The target is the mammalian (Eutheria) protein/nucleic acid deglycase DJ-1-like.

Target sequence: MFLFSLCFKLLQGPYDVVVLPGGNLGAQNLSESAAVKEILKEQENRKGLIAAICAGPTALLAHEIGFGSKVTTHPLAKDKMMNGGHYTYSENRVEKDGLILTSRGPGTSFEFALAIVEALNGKEVAAQVKAPLVLKD

Starting minibinder sequence: MNNKKIKKLLLLIILIIIETIAFELENPGGSHDDLFDSEVAKEIISELKENEKGIKTLMKEVKEEGDEEVKKMIEEMEIMLDKILDLQ

This is the structural model for those sequences.
């Protein structure tokens, strides 16, 4: 459970981004956490970036965050995410709608992370950060 | 652009990748675990291993310039990276 803590600490607070990791059990734990709810509500109220990948977006549904946004998830999490019809579903590998940034799974994790950098610092910075990485191209 | 800011953003990307892999691997039994393609995971871990020295150099540089909270985070990140690399 220290993905939140680490992301929060790398950038001075208030948090530049809140990142929700994947995994079905991980997403369930985040969905049941009152602490996560408070962090997400505060981030939404300050209009800060919220990013979630794989099954992680379902925690946004659980805490009623970003209703009305266009989102993506892992395909196997789609039905859960769309329960209640609160979001518009996208099949894009990375989807950003306002302050909500989502992605599909481990195969899109590099694209997801680069999209976060782009959202925080722009395309030129994201390109500079991408150049030394050989993990995806 | 500030070189220190770019280094912190590189570590943010690496951390997200590490956390995504570690979180998926720690939670394999709760669902259809095809959410995490083992072939993709092996490719990502291999790339982390090939870049281990560069990643740890970057961690050291950011840790030396950071406050106590940043130092603790980098140390935890190093532990997680080592666990992931030991899966190979």
């Amino acid at each position: 459970m220290f993905l939140f803590s680490l992301c929060f600490k790398l950038l001075q607070g208030p948090y530049d981004v809140v990142v929700l990791p994947g995994g079905n059990l991980g997403a369930q734990n985040l969905s049941e956490s009152a602490a996560v709810k408070e962090i997400l509500k505060e981030q939404e109220n300050r209009k800060g970036l919220i990013a979630a990948i794989c099954a992680g977006p379902t925690a946004l549904l659980a805490h009623e965050i970003g209703f009305g946004s266009k989102v993506t998830t892992h395909p196997l999490a789609k039905d859960k995410m769309m329960n209640g019809g609160h979001y518009t579903y996208s099949e894009n590998r990375v989807e950003k709608d306002g302050l909500i940034l989502t992605s599909r799974g481990p195969g899109t994790s590099f694209e997801f992370a680069l999209a976060i950098v782009e959202a925080l610092n722009g395309k030129e910075v994201a390109a500079q950060v991408k150049a030394p990485l050989v993990l995806k191209d | 652009m500030n070189n220190k800011k770019i280094k912190k953003l590189l570590l943010l990307i690496i951390l997200i990748i590490i956390e995504t892999i570690a979180f998926e691997l720690e939670n394999p039994g709760g669902s259809h675990d095809d959410l995490f393609d083992s072939e993709v995971a092996k490719e990502i871990i291999s790339e982390l291993k090939e870049n281990e020295k560069g990643i740890k150099t970057l961690m050291k540089e950011v840790k030396e310039e950071g406050d106590e909270e940043v130092k603790k985070m980098i140390e935890e990140m190093e532990i997680m990276l080592d666990k992931i690399l030991d899966l190979q």

All structures and outcomes here are computed predictions, and none has been confirmed by experiment.

## Step 1: Position 1

M1E leaves the ranking about the same. With either methionine or glutamate at its N-terminus, the binder cannot be placed reliably on the target, so there are no contacts to interpret. The starting design remains the incumbent.

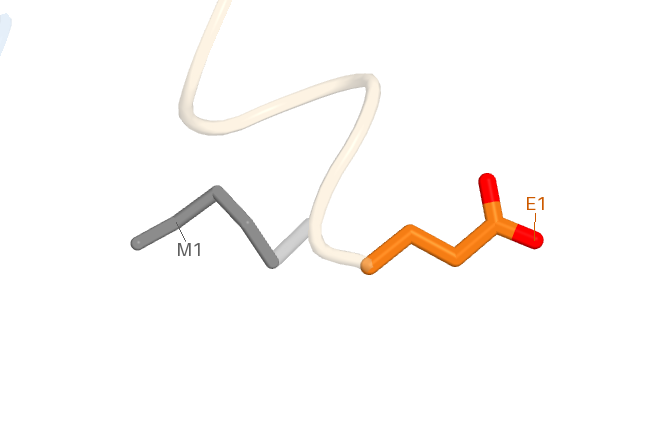
M1E, with the old binder overlaid on the new pose, the old side chain gray and the new orange; target residues, blue in close-ups, are too distant to appear. The close-ups each come from a single predicted structure, whose polar contacts are dashed; the text counts only contacts that most of the models share.

## Step 2: Position 40

V40E gives a better predicted binder and becomes the incumbent. The valine design has no dependable pose, whereas Glu40, in the binder's second helix, forms a salt bridge with target Arg93 and rests against Gly107. Pairing opposite charges plausibly helps fix the binder's position.

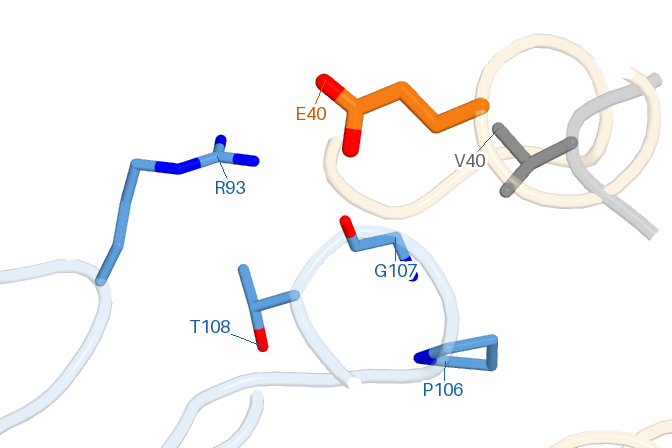
V40E beside target Arg93 and Gly107.

## Step 3: Positions 17 and 47

With I17V and E47Y, the modelled interaction gets far stronger, and both are kept. In the first helix, Val17 retains isoleucine's contacts with target Ser109 and Phe110. In the second, Glu47 lies against target Leu135, while Tyr47 packs with Phe110 and Leu133 and hydrogen-bonds to the Leu133 backbone. A ring with a polar tip seems well suited to this hydrophobic patch, though the substitutions are not tested separately.

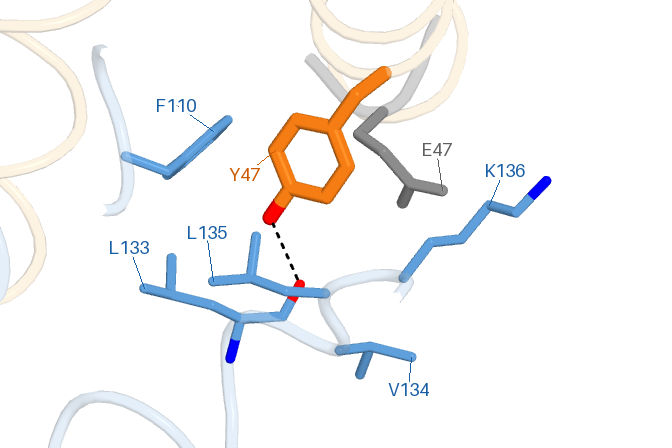
E47Y near target Phe110, Leu133 and Leu135.

## Step 4: Positions 19, 44, 69 and 76

The combination of E19T, I44L, E69Y and E76Q ranks worse and is dropped. The shorter Thr19 only grazes target Pro21, which glutamate packs against. Leu44 keeps target Phe110 but trades Gly107 for Pro106. In the third helix, Tyr69 gains target Lys9, while Gln76 loses a marginal contact. No single substitution can be blamed.

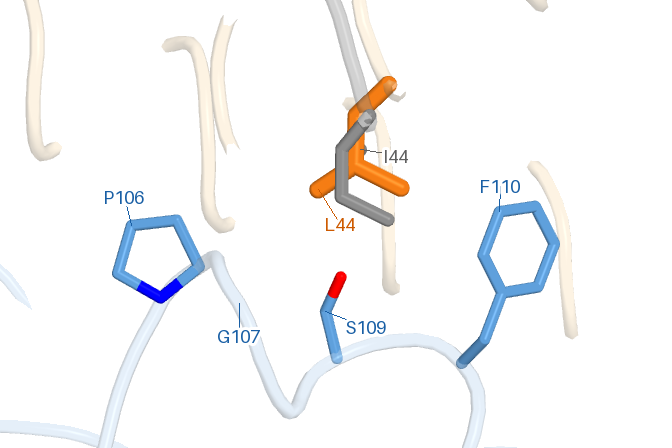
I44L beside target Pro106, Gly107 and Phe110.

## Step 5: Positions 19 and 73

E19L with M73A makes little difference to the ranking, so the incumbent stays. Leu19 meets target Pro21 just as glutamate does, suggesting that this contact needs reach more than charge. In the third helix, position 73 exchanges target Leu10 for Leu6.

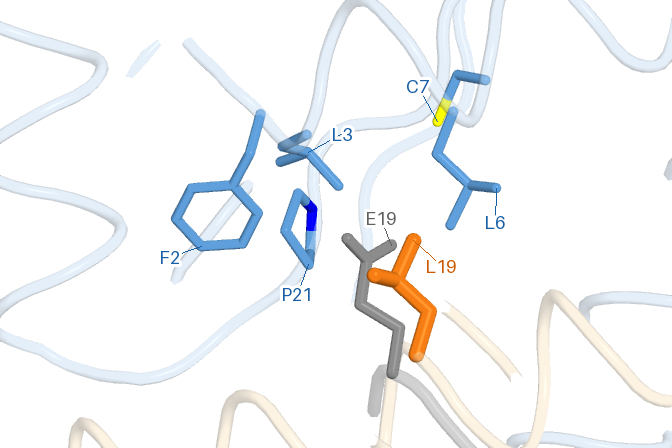
E19L near target Leu3, Leu6 and Pro21.

## Step 6: Position 13

I13H yields a far poorer predicted binder and is discarded. Ile13, in the first helix, sits among target Phe110, Ala113, Leu114, Val117, Val129 and Leu133. Histidine hydrogen-bonds to the Phe110 backbone but loses both valines, and binder Tyr47 loses its own hydrogen bond. Burying a polar ring in this oily pocket probably costs more than the new bond repays.

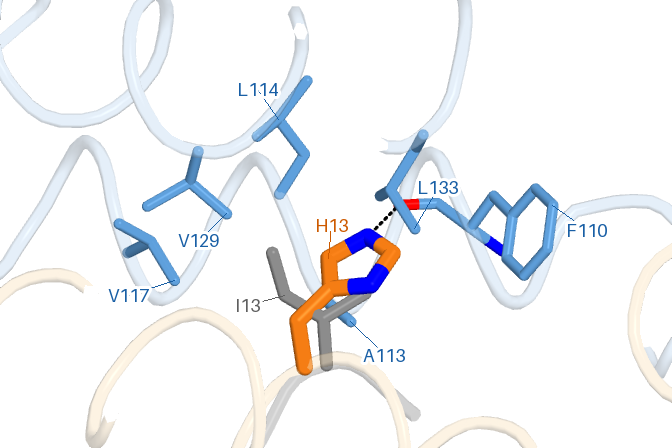
I13H among target Phe110, Ala113, Leu114, Val117, Val129 and Leu133.

## Step 7: Positions 20 and 47

Together, T20S and Y47I underperform by a wide margin in silico, and neither is kept. Without threonine's methyl group, Ser20 only brushes target Ile53 and Ser109, where Thr20 packs. Ile47 retains target Phe110 and meets Leu135, but gives up both packing and hydrogen bonding with Leu133. Either loss could matter.

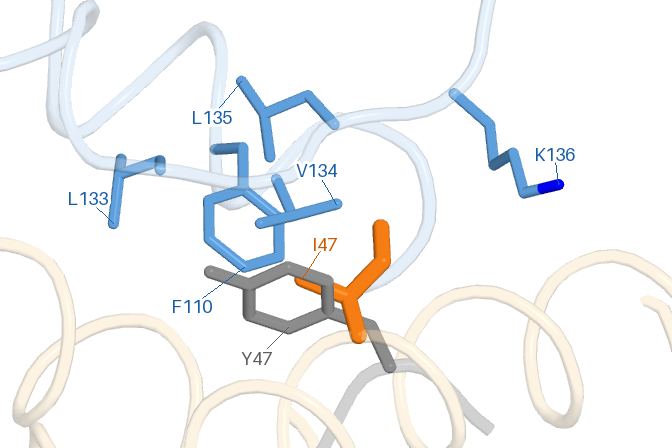
Y47I near target Phe110, Leu133 and Leu135.

## Step 8: Positions 10 and 69

L10F and E69D weaken the modelled interaction, and the incumbent stands. Binder Phe10 adds target Pro132 to leucine's contacts with Val129 and Leu133, while neither acid at 69 engages the target steadily. Farther away, binder Asn27 loses its packing with target Gly23 and Asn24. The local contacts alone do not explain the decline.

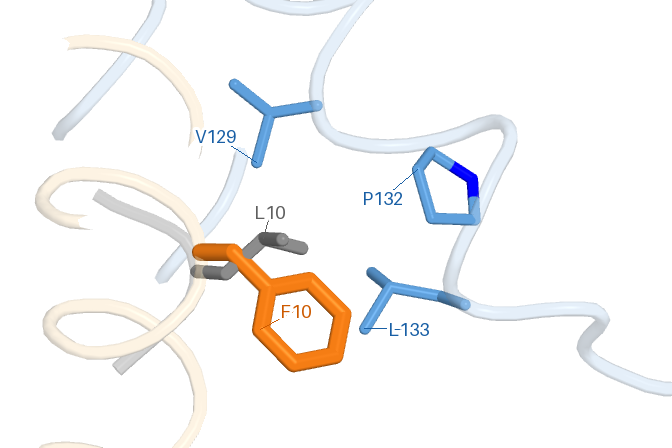
L10F beside target Val129, Pro132 and Leu133.

## Step 9: Positions 12 and 27

The design carrying L12F and N27Q ranks better and takes over as incumbent. Binder Leu12 touches target Phe8, whereas the larger Phe12 reaches Ile116 and Val117, a good chemical match for a nonpolar ring. In the loop, Gln27 keeps target Gly23 but sheds asparagine's contacts with Asn24 and Leu25, including a hydrogen bond. Binder Glu24 also gains target Cys54, so the credit cannot be divided.

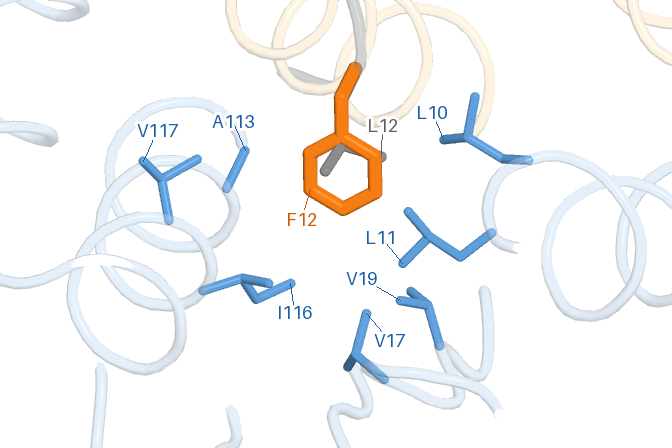
L12F near target Leu10, Ile116 and Val117.

## Step 10: Positions 19 and 40

E19S plus E40Q makes a poorer predicted binder, so both are set aside. Serine falls short of target Leu3 and Pro21, which Glu19 contacts. Gln40 still hydrogen-bonds to target Arg93, but a neutral amide cannot form the salt bridge. Lost packing and lost charge are both plausible causes.

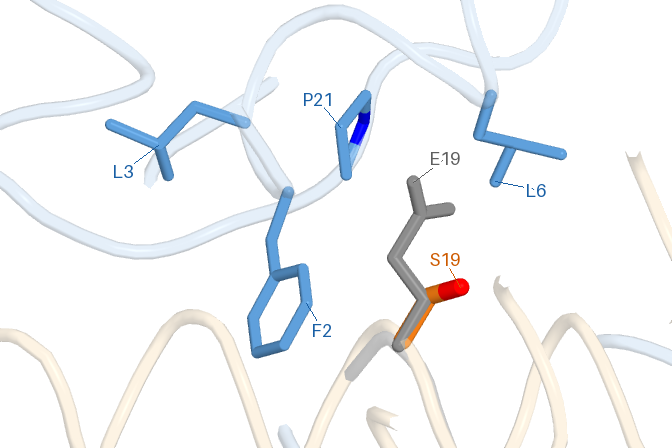
E19S near target Leu3 and Pro21.

## Step 11: Positions 9 and 37

Combining L9F with D37N ranks worse, leaving the incumbent unchanged. Binder Phe9 keeps target Val129 and swaps Val117 for Leu11, Asn121 and Val125. In the loop, Asn37 loses aspartate's hydrogen bond to the target Gly107 backbone, perhaps because an amide is a weaker acceptor than a carboxylate. Hydrogen bonds from binder Lys5 and Glu24 also disappear.

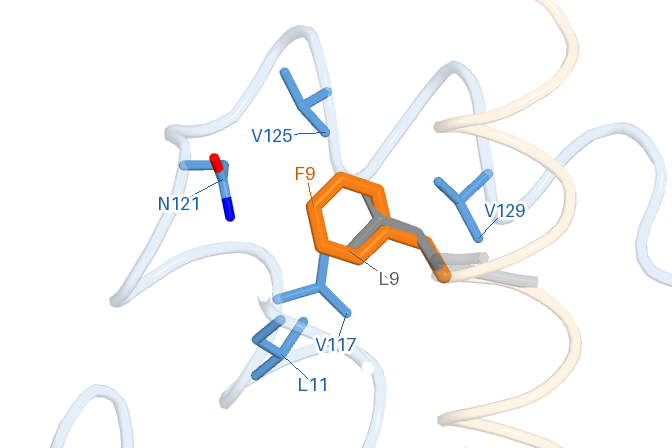
L9F among target Leu11, Val117, Asn121, Val125 and Val129.

## Step 12: Positions 9, 10, 13 and 23

A design with L9R, L10V, I13V and F23T outperforms the incumbent in silico and replaces it. All sit in the first helix. Arg9 keeps target Val129 and exchanges Val117 for a hydrogen bond to Asn121; its long chain and polar tip suit such a mixed surface.

Val10 retains target Val129 and Leu133 but releases Pro132. Val13 loses target Val117 and Val129, much as histidine does, yet keeps the pocket nonpolar, which suggests that histidine's problem is polarity or shape. Thr23 gives up phenylalanine's packing on target Pro21. The gain belongs to the set as a whole.

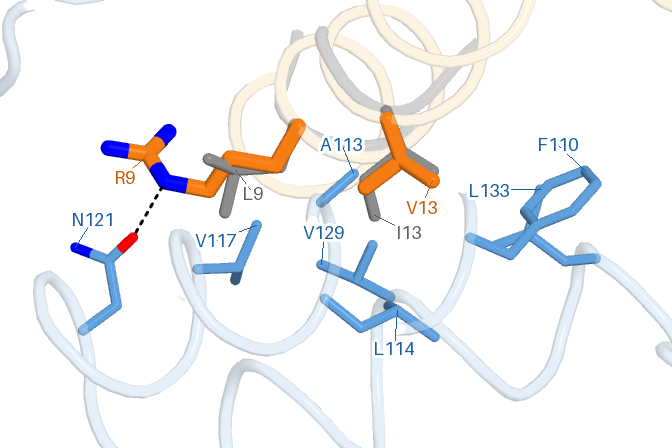
I13V and L9R near target Phe110, Leu114, Asn121, Val129 and Leu133.

## Step 13: Positions 12, 21, 37 and 40

The modelled interaction gets weaker with F12Y, I21L, D37A and E40K, and none is carried forward. Tyr12 keeps target Leu10 but loses Ile116 and Val117, possibly because its hydroxyl fits poorly there. Leu21 loosens isoleucine's contact with target Pro106, and Ala37 cannot hydrogen-bond to Gly107. Lys40 removes the salt bridge and brings a like charge toward target Arg93. Any of these could contribute.

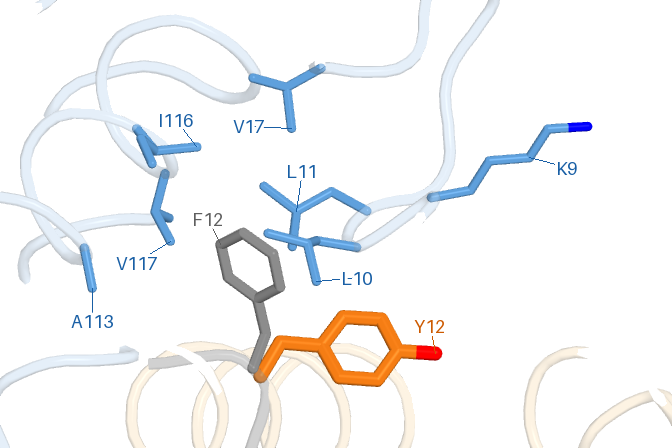
F12Y near target Leu10, Ile116 and Val117.

## Step 14: Position 27

Q27R ranks about level with the incumbent, which is retained. Glutamine rests on target Gly23, while arginine finds no lasting partner, so this loop contact appears dispensable.

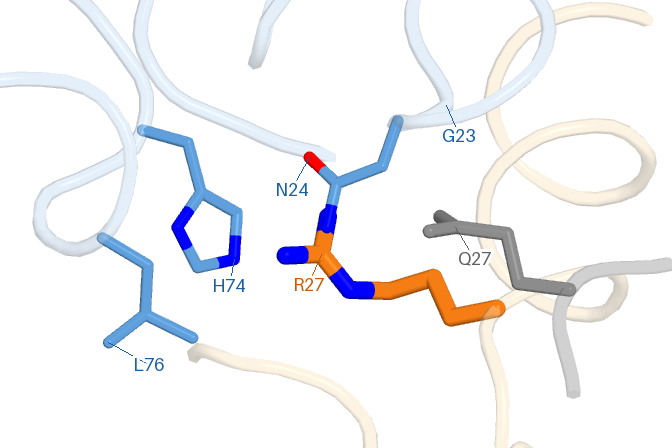
Q27R near target Gly23 and Asn24.

## Step 15: Positions 6 and 70

Predicted binding is essentially unchanged by I6L and V70L, and neither is adopted. Binder Leu6 preserves isoleucine's packing with target Gln128 and Val129. Leu70 loses valine's contact with target Lys9 at no evident cost.

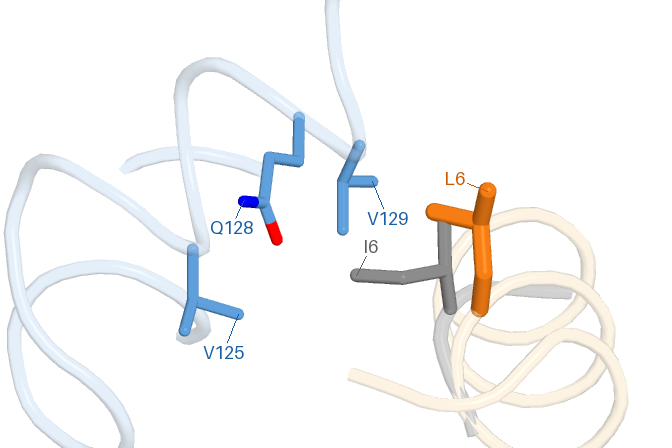
I6L beside target Val125, Gln128 and Val129.

## Step 16: Positions 48 and 51

L48F and N51H bring no clear shift in rank, so the incumbent holds. Neither original second-helix residue contacts the target steadily. Phe48 stays clear too, and His51 merely skims target Val134, consistent with peripheral positions.

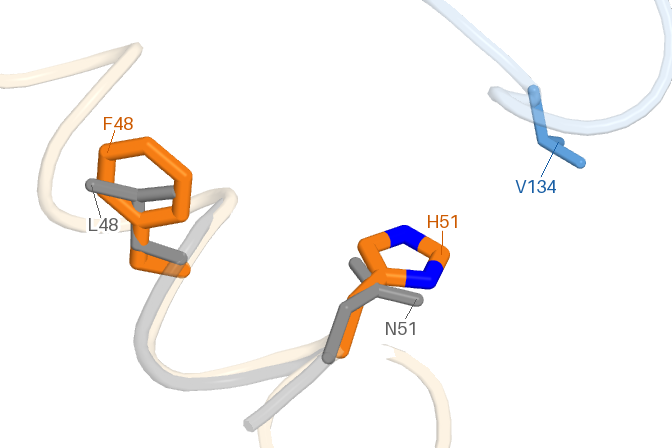
N51H and L48F, with target Val134.

## Step 17: Position 69

E69M performs much like the incumbent in silico and is not kept. Glutamate only just reaches target Lys9, and methionine makes no stable contact, so little changes at the interface.

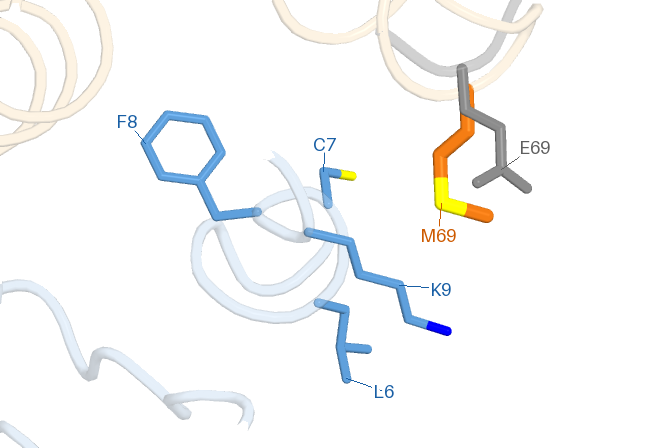
E69M near target Phe8 and Lys9.

## What the target wants

The best design overall comes from step 12. It carries L9R, L10V, L12F, I13V, I17V, F23T, N27Q, V40E and E47Y, ranks far better than the start, and has a confidently predicted interface.

Final sequence: MNNKKIKKRVLFVILIVIETIATELEQPGGSHDDLFDSEEAKEIISYLKENEKGIKTLMKEVKEEGDEEVKKMIEEMEIMLDKILDLQ

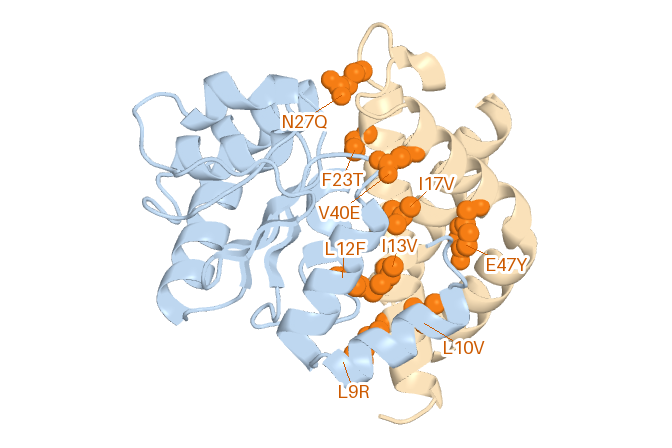
The final complex, with the target pale blue, the binder pale orange and side chains that differ from the start as orange spheres.

The predictions favor a nonpolar face on the binder's first helix. Position 13 suits valine or isoleucine in the pocket around target Phe110, Ala113, Leu114 and Leu133, flanked by valines at 10 and 17. Phe12 covers target Ile116 and Val117, and Thr20 and Ile21 meet Pro106. From the second helix, Ile44 and Tyr47 close over target Phe110, with the tyrosine also bonding to the Leu133 backbone.

Around this core, the favored polar residues each have a partner: an acid at 40 for target Arg93, aspartate at 37 for the Gly107 backbone, Glu24 for the Gly23 backbone, and Arg9 for Asn121. Binder positions 27, 48, 51 and 69 appear to contribute little.

The clearest thing to avoid is histidine at 13. On weaker evidence, from combined substitutions, the predictions also disfavor removing the acids at 37 and 40, shortening 19 or 20, replacing Tyr47 with isoleucine, and adding a hydroxyl to Phe12.